# Side-chain replacements in a minibinder against a DsrE family protein

The starting design was a helical minibinder of 70 residues, set against a bacterial DsrE family protein.

Target sequence: MNKLVILWTDRDKVSAENMIFMYGLNSKLKGWWDEVTLIIWGASTELTANDETIQKSVKKMIDNGVHIKACKACAENLNAVEKLESIGVEVFYIGQTLTEYLKDKDVTVLTF

Starting design: SGGSSEEEEAMMAENMKFMRKFYKKNLADKYSEEELDEMLDEAEEEAKEMSGDEFVAAFFEALIEAKKKK

Backbone model:
């Protein structure tokens, strides 16, 4: 039951595509983790809502079994809930869920 | 314009900036900035022989291990 949670907050597209997404997708595909979850929080919300290349990358990760979730409060502030849901992101008030991940000994949380 | 080696060096330098940033976000409560810089300098030397995918995998593995050790 080895689970990875990537808390993605950085606005930089290059770091997202070349590091964060690359590892999240490849580690899932290679079976290094039983579950991989990417959480879109803060500035990465705006990047995802507005950049089509990022949206395509996010859809690809979802299609390959990476769970992608977003903070609803952030998305509401940007009027982006519908956009994120349309690309397949699960959008909800995620604070309690993140807290549970942070306290769970079977979950590794990395922040970017 | 002698090929792309200057562009490759610039991309690696950019990737190392992100790696240093993200090490701090994850490990600053456990390691001093000087300790982190030493860890990252060693990783940069090892990265010279890696493909981009190998580098990213090695970076994440080292980060996960460092979180576990302290």
């Amino acid at each position: 039951m080895n689970k990875l949670v990537i808390l993605w907050t950085d606005r930089d597209k290059v770091s997202a595509e070349n590091m964060i997404f690359m590892y999240g997708l490849n580690s899932k595909l290679k079976g290094w983790w039983d579950e991989v979850t990417l959480i879109i929080w803060g500035a990465s919300t705006e990047l995802t809502a507005n950049d089509e290349t990022i949206q395509k990358s996010v859809k690809k990760m979802i299609d390959n079994g990476v769970h992608i979730k977003a903070c609803k409060a952030c998305a509401e502030n940007l009027n982006a809930v519908e956009k994120l849901e349309s690309i397949g992101v699960e959008v909800f008030y995620i604070g309690q869920t993140l807290t549970e991940y942070l306290k769970d000994k079977d979950v590794t949380v990395l922040t970017f | 314009s002698g090929g792309s080696s200057e562009e490759e060096e610039a991309m690696m330098a950019e990737n190392m900036k992100f790696m240093r940033k993200f090490y701090k976000k994850n490990l600053a409560d456990k390691y001093s900035e000087e300790e982190l810089d030493e860890m990252l300098d060693e990783a940069e030397e090892e990265a010279k022989e890696m493909s981009g995918d190998e580098f990213v995998a090695a970076f994440f593995e080292a980060l996960i291990e460092a979180k576990k050790k302290k």

Binder helix 1 lay against the target's T9, D10, S15 and F112. Helix 3 covered a largely hydrophobic surface that included the target's M19, M22, Y23 and L110. All structures and outcomes here were computed, so every statement about binding is a prediction from a modelled interface.

Each mutant was made from, and compared with, the best design so far. Residues belong to the binder unless assigned to the target.

## 1. Mutant F22A, D53E, A57N

The predicted effect of F22A, D53E and A57N was positive. In helix 1, F22 had packed against target D10, S15 and F112. Alanine kept only the F112 contact, and nearby F18 now reached that ring too. In helix 3, E53 only grazed target M22, where D53 had packed, while N57 stayed against target W32. Removing a bulky ring may have eased crowding, but no replacement was tested alone. All three were carried forward.

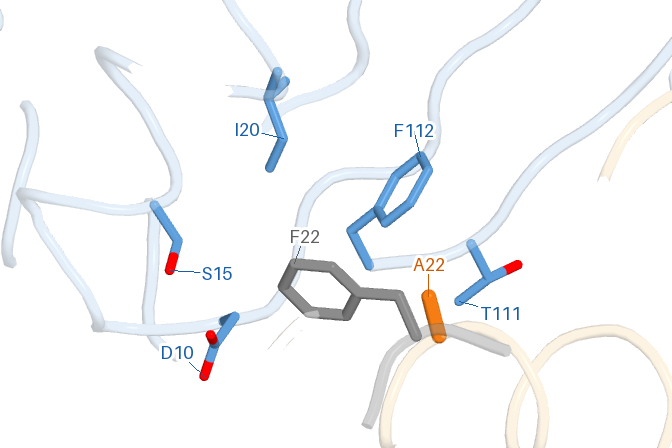
F22A near target D10, S15 and F112, with the old side chain gray, the new one orange and target residues blue. Dashes in these pictures mark polar contacts in a single prediction; a bond that most other predictions lack is treated as absent in the text.

## 2. Mutant M11L, F60I, I64N

Together, M11L, F60I and I64N were expected to reduce affinity. F60 had spanned target M19, Y23, L110 and F112, whereas isoleucine reached only Y23 and F112. Polar N64 gave up the packing of I64 on target W33, T108 and L110, and position 11 remained marginal. Thinner hydrophobic coverage by helix 3 was the likely cost.

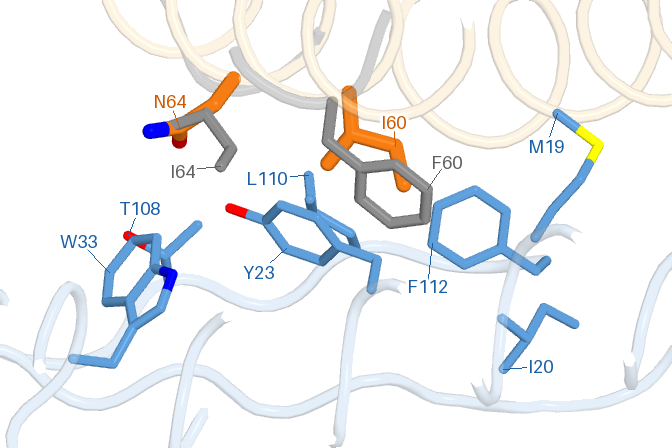
F60I and I64N with target M19, Y23, W33, L110 and F112.

## 3. Mutant F59Y, L63Q

With F59Y and L63Q, the modelled interface deteriorated sharply. F59 had rested on target M19 and F112, and L63 on target L110 and F112. The mutant had no reliable placement, so its contacts could not be read. Both replacements brought polar groups to a nonpolar patch, plausibly without hydrogen-bond partners.

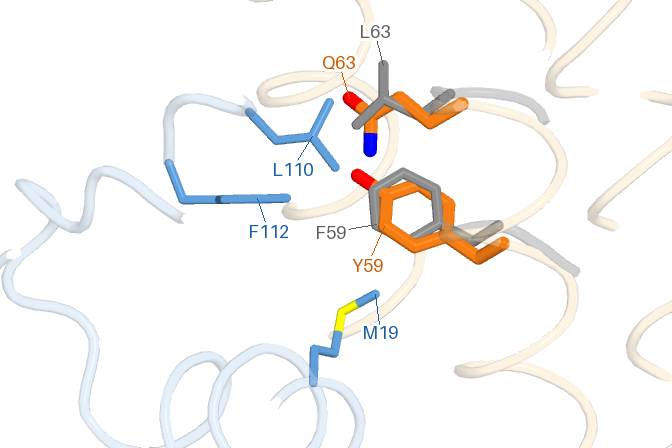
F59Y and L63Q beside target M19, L110 and F112.

## 4. Mutant V56E, N57T, F60N

The combination V56E, N57T and F60N had a strongly negative predicted effect. No dependable binding arrangement emerged. V56 had packed on target M19 and M22, N57 on target W32, and F60 in the middle of the hydrophobic surface. Putting a charge and an amide in place of valine and phenylalanine probably undermined that packing.

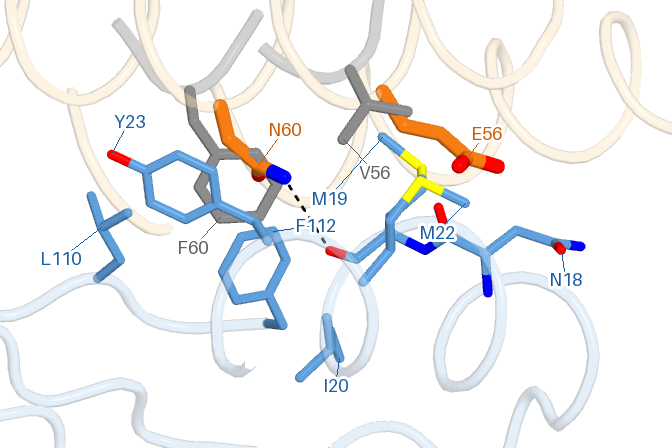
F60N and V56E with target M19, M22, Y23, L110 and F112.

## 5. Mutant F18V

The single replacement F18V was expected to enhance affinity. Phenylalanine had contacted target S15, M19, I20 and F112. Valine kept S15 and M19 and lay against the target's loop residues D10 and D12. Elsewhere, E14 and M19 gained packing on target V14 and M19 respectively, although K25 and L63 lost target F112. The smaller side chain may have let helix 1 settle more comfortably. F18V was retained.

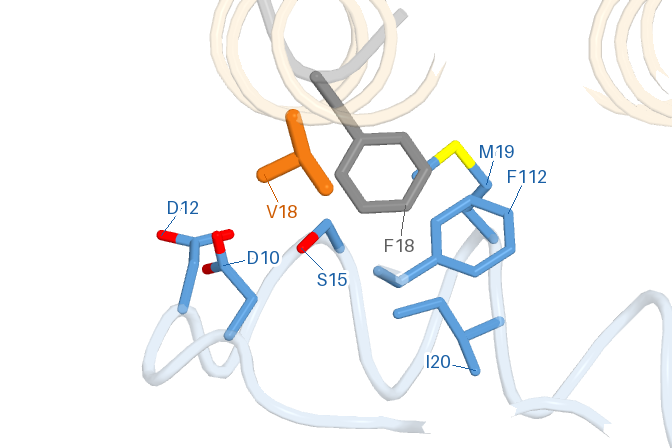
F18V among target D10, D12, S15, M19, I20 and F112.

## 6. Mutant A62K

A62K left predicted affinity essentially unchanged. Neither alanine nor lysine made lasting contact with the target from this helix 3 position, which probably explains why a long, charged side chain was tolerated. It was not kept.

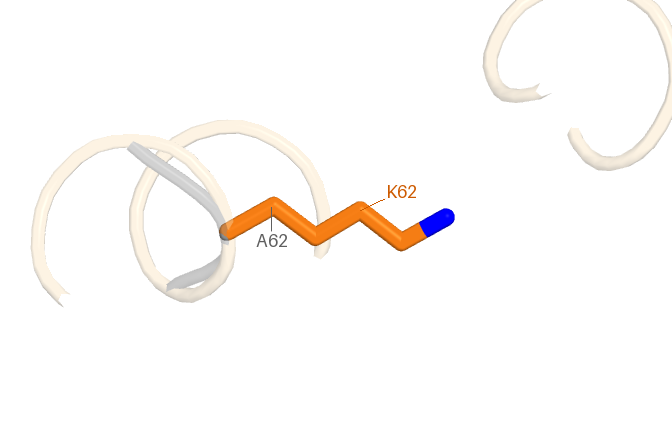
A62K, with no target residue close enough to be drawn.

## 7. Mutant L63H, K67S

L63H with K67S was expected to reduce affinity substantially. Histidine still packed on target L110, though with a more polar side chain than leucine. Serine only brushed target T108, losing the hydrogen bond from K67 to the backbone of target V109. Either change could have loosened this end of helix 3.

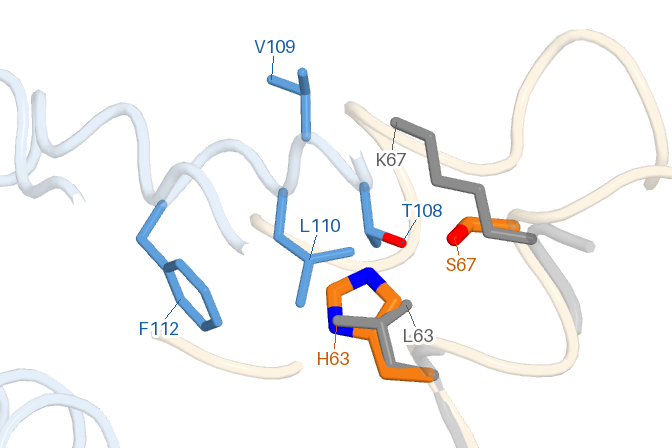
L63H and K67S near target T108, V109, L110 and F112.

## 8. Mutant M16L, M19A

The predicted effect of M16L and M19A, both in helix 1, was neutral. Position 16 had no persistent target contact with either side chain. Shortening the binder's M19 nearly removed its packing on the target's M19, suggesting that this contact contributed little. Neither replacement was adopted.

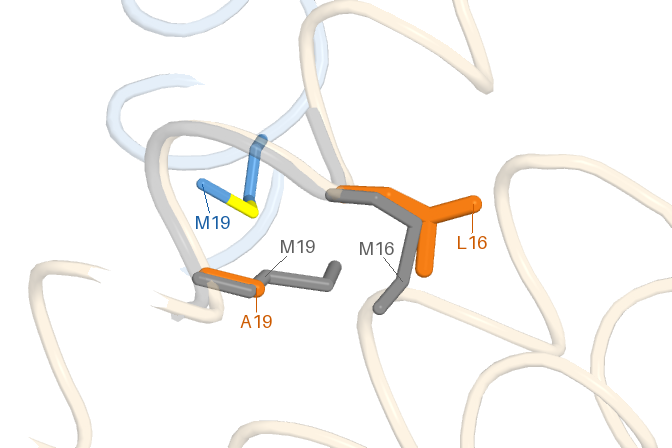
Binder replacements M19A and M16L, shown with target M19.

## 9. Mutant M11Q, V56T, K67N

The modelled interface deteriorated markedly with M11Q, V56T and K67N. Glutamine largely withdrew from target V14 and N18, where M11 had packed. Threonine kept valine's contacts with target M19 and M22 but brought a hydroxyl to these nonpolar side chains. N67 lay on target L110 without the bond to target V109, and V18 lost target D10 and D12. The costs could not be separated.

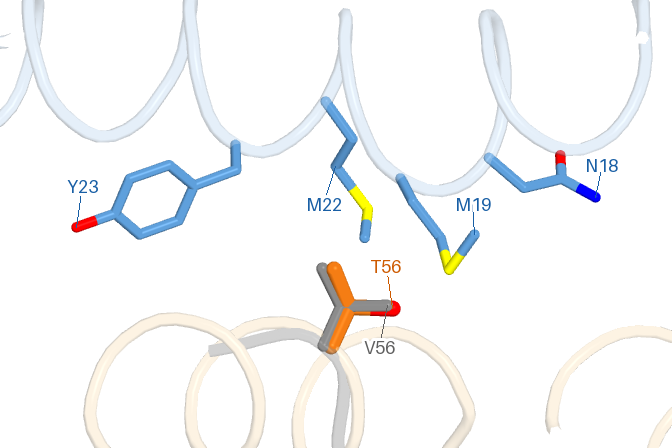
V56T beside target N18, M19, M22 and Y23.

## 10. Mutant I64W

I64W made no appreciable difference to predicted affinity. Tryptophan preserved packing on target W33 and L110 while giving up target T108. The site apparently had room for a larger hydrophobic group but did not reward it, and isoleucine stayed.

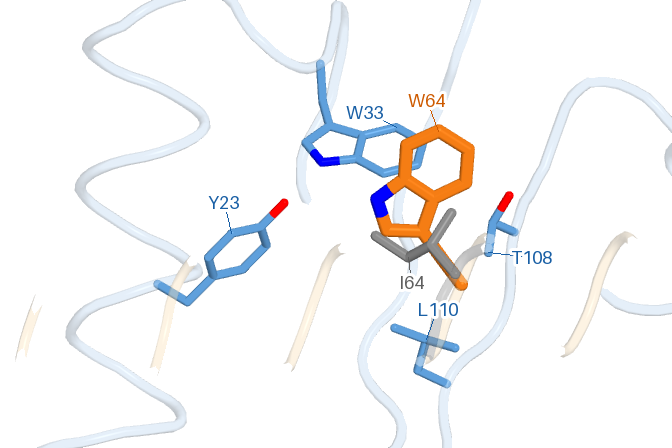
I64W with target Y23, W33, T108 and L110.

## 11. Mutant N15Q

For N15Q, the predicted effect was negative. Both amides packed on target M19, but the neighbours changed: E14 lost target V14, and V18 lost target D10 and D12. A new hydrogen bond from E53 to target N26 did not compensate. The extra methylene may have nudged helix 1 away from the target loop.

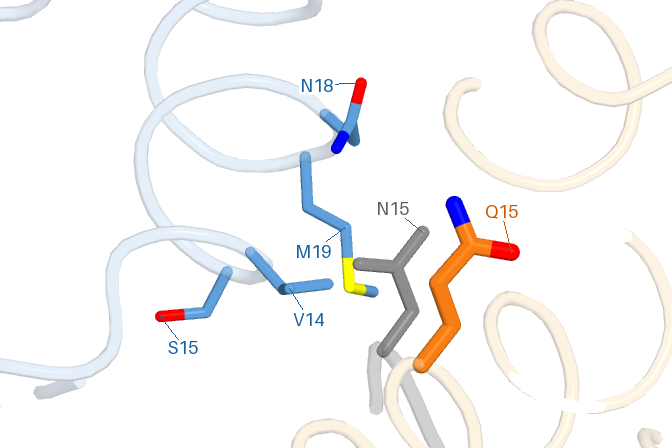
N15Q near target V14, S15, N18 and M19.

## 12. Mutant F60Y

F60Y was expected to reduce affinity. Tyrosine kept all of phenylalanine's packing partners and added a hydrogen bond to the backbone of target M19. However, V18 lost target D10 and D12, and the binder's M19 lost the target's M19. Accommodating the hydroxyl may have cost more than its bond returned.

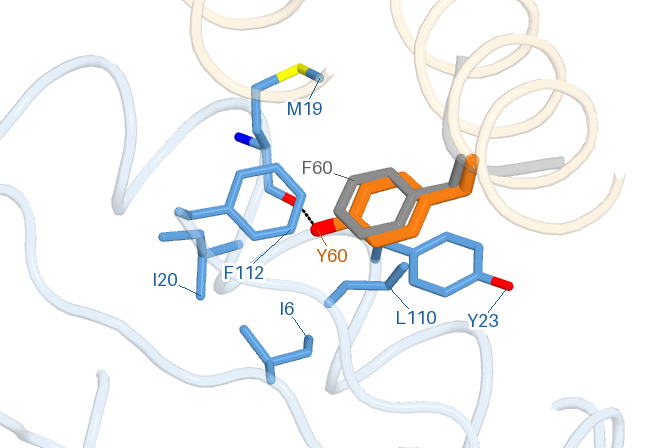
F60Y among target I6, M19, Y23, L110 and F112.

## 13. Mutant N15F, F59P, I64T

N15F, F59P and I64T together had a severely negative predicted effect. The binder could not be placed with confidence. Proline removed the ring that had packed on target M19 and F112, and probably distorted helix 3. Added bulk at position 15 and a smaller, more polar residue beside target W33 may also have contributed.

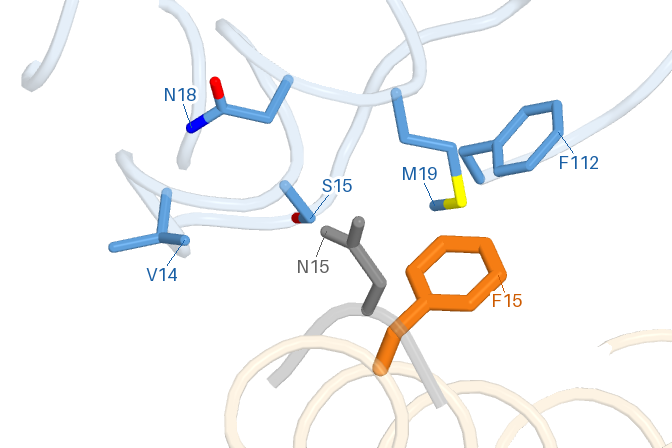
N15F, laid onto the earlier design's pose, with target V14, S15, N18 and M19.

## 14. Mutant K21T, F60Y, K67R

Under K21T, F60Y and K67R, the modelled interface deteriorated greatly. Threonine lost the salt bridge from K21 to target D10. Arginine kept a positive charge but not lysine's bond to target V109. Y60 made the same contacts as in mutant 12, so the larger decline suggested an added cost from replacing one or both lysines.

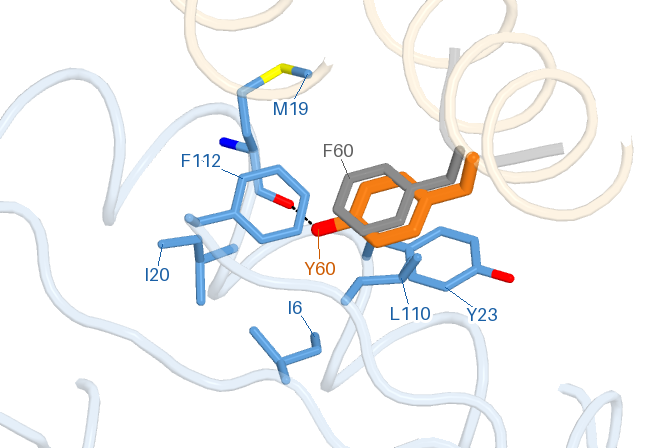
F60Y with target M19, I20, Y23, L110 and F112.

## 15. Mutant L40M, G52I

With L40M and G52I, the modelled interface improved greatly. Position 40, in helix 2, stayed clear of the target. In helix 3, I52 lightly touched target N18 and M22, where glycine had made no lasting contact. N15 gained a hydrogen bond to the backbone of target N18, while N15 and F60 both lost packing on target M19.

These modest changes did not fully explain so large a gain. Replacing flexible glycine might have steadied the helix, but neither replacement was isolated. Both were carried forward.

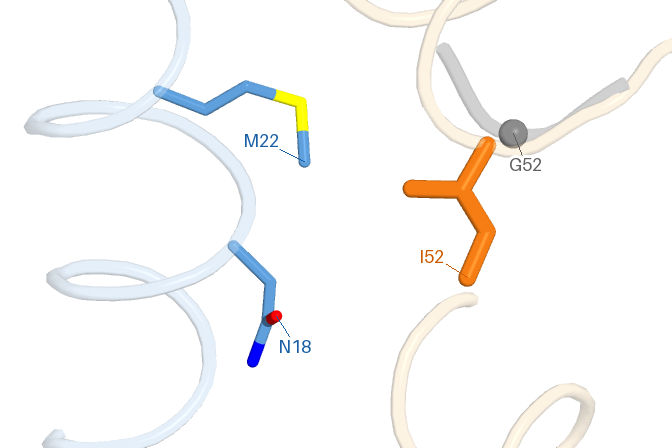
G52I beside target N18 and M22.

## 16. Mutant Y23A, S51T, A62K

Y23A, S51T and A62K were predicted to leave affinity about the same. The binder's Y23 in helix 1, S51 in a loop and A62 in helix 3 had no sustained target contacts, nor did their replacements. None was kept.

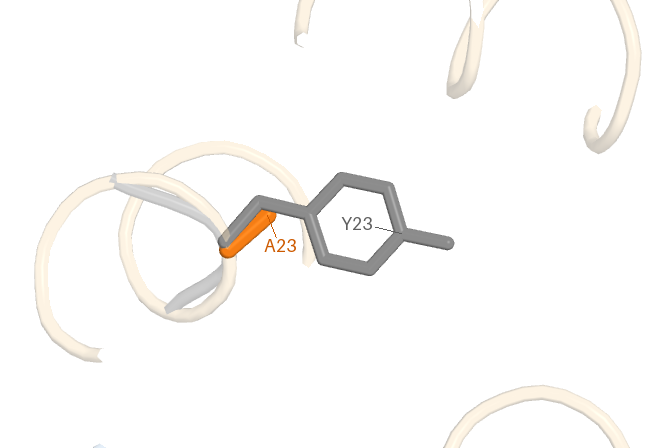
Binder replacement Y23A, with no target residue near enough to be drawn.

## 17. Mutant E14N, V18N

E14N and V18N were expected to reduce affinity considerably. E14N removed a negative charge close to target D12, and both asparagines hydrogen-bonded to that aspartate. Yet position 18 lost its packing on target D10 and M19, and K25 lost its bond to target T9. The new bonds apparently could not make up for these losses.

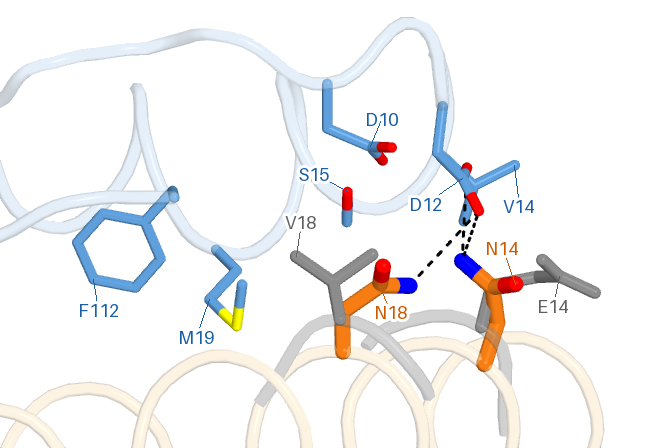
V18N and E14N near target D10, D12, V14, S15 and M19.

## 18. Mutant N15D, N26A, F60N

The predicted effect of N15D, N26A and F60N was strongly negative. No trustworthy pose was found. N15 and N26 had bonded to the backbones of target N18 and T111 respectively, and neither aspartate nor alanine has a side-chain amide to donate such a bond. F60N also removed the ring covering target Y23, L110 and F112.

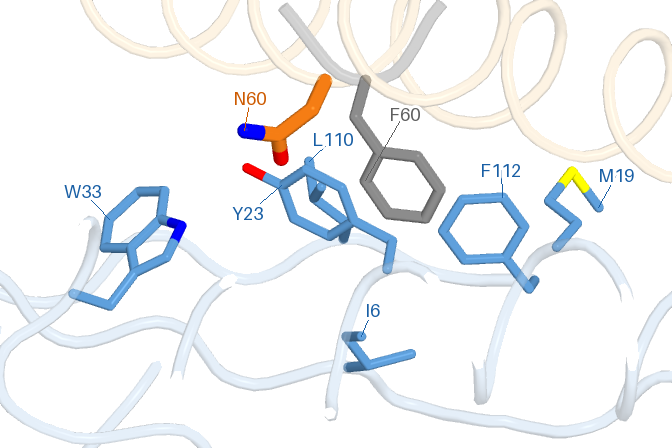
F60N, laid onto the earlier design's pose, with target Y23, L110 and F112.

## 19. Mutant N15G, K68E

N15G paired with K68E made the modelled interface deteriorate steeply. Glycine lost the bond to target N18, while M11, E14 and V18 lost packing on target N18, V14 and M19 respectively. Position 68 only skimmed target T108 with either charge. A loosened helix 1 was therefore the likelier cause, although N15G was not tested alone.

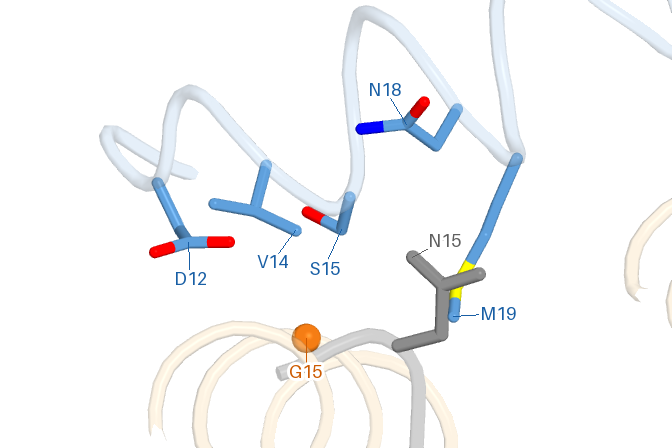
N15G near target D12, V14, S15, N18 and M19.

## What the predictions favor

The best design overall was mutant 15, carrying F18V, F22A, L40M, G52I, D53E and A57N. Its interface was modelled with confidence, and its predicted binding was far better than that of the start.

Final design: SGGSSEEEEAMMAENMKVMRKAYKKNLADKYSEEELDEMMDEAEEEAKEMSIEEFVNAFFEALIEAKKKK

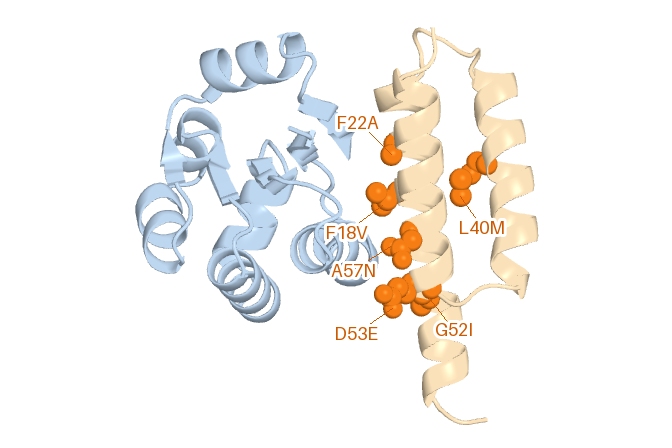
The final complex, with the target pale blue, the binder pale orange and side chains that differ from the start as orange spheres.

The predictions favored hydrophobic side chains along helix 3: V56 against target M19 and M22, and F59, F60, L63 and I64 across target Y23, W33, L110 and F112. Position 60 did best as phenylalanine, while position 64 also accepted tryptophan. Isoleucine at 52 accompanied the largest gain, together with M40.

On helix 1, they favored compact side chains: valine at 18, asparagine at 15 and, on less direct evidence, alanine at 22. Polar contacts surrounded the hydrophobic centre, with K21 pairing with target D10, E53 with target K30, and K25 bonding to target T9. N15, N26 and K67 bonded to the target backbone at N18, T111 and V109.

The predictions disfavored polar groups or proline in the hydrophobic face, a longer side chain at 15, and the loss of those backbone bonds, though much of this evidence came from combined replacements. An added hydrogen bond was no assurance of a predicted gain when nearby packing was lost.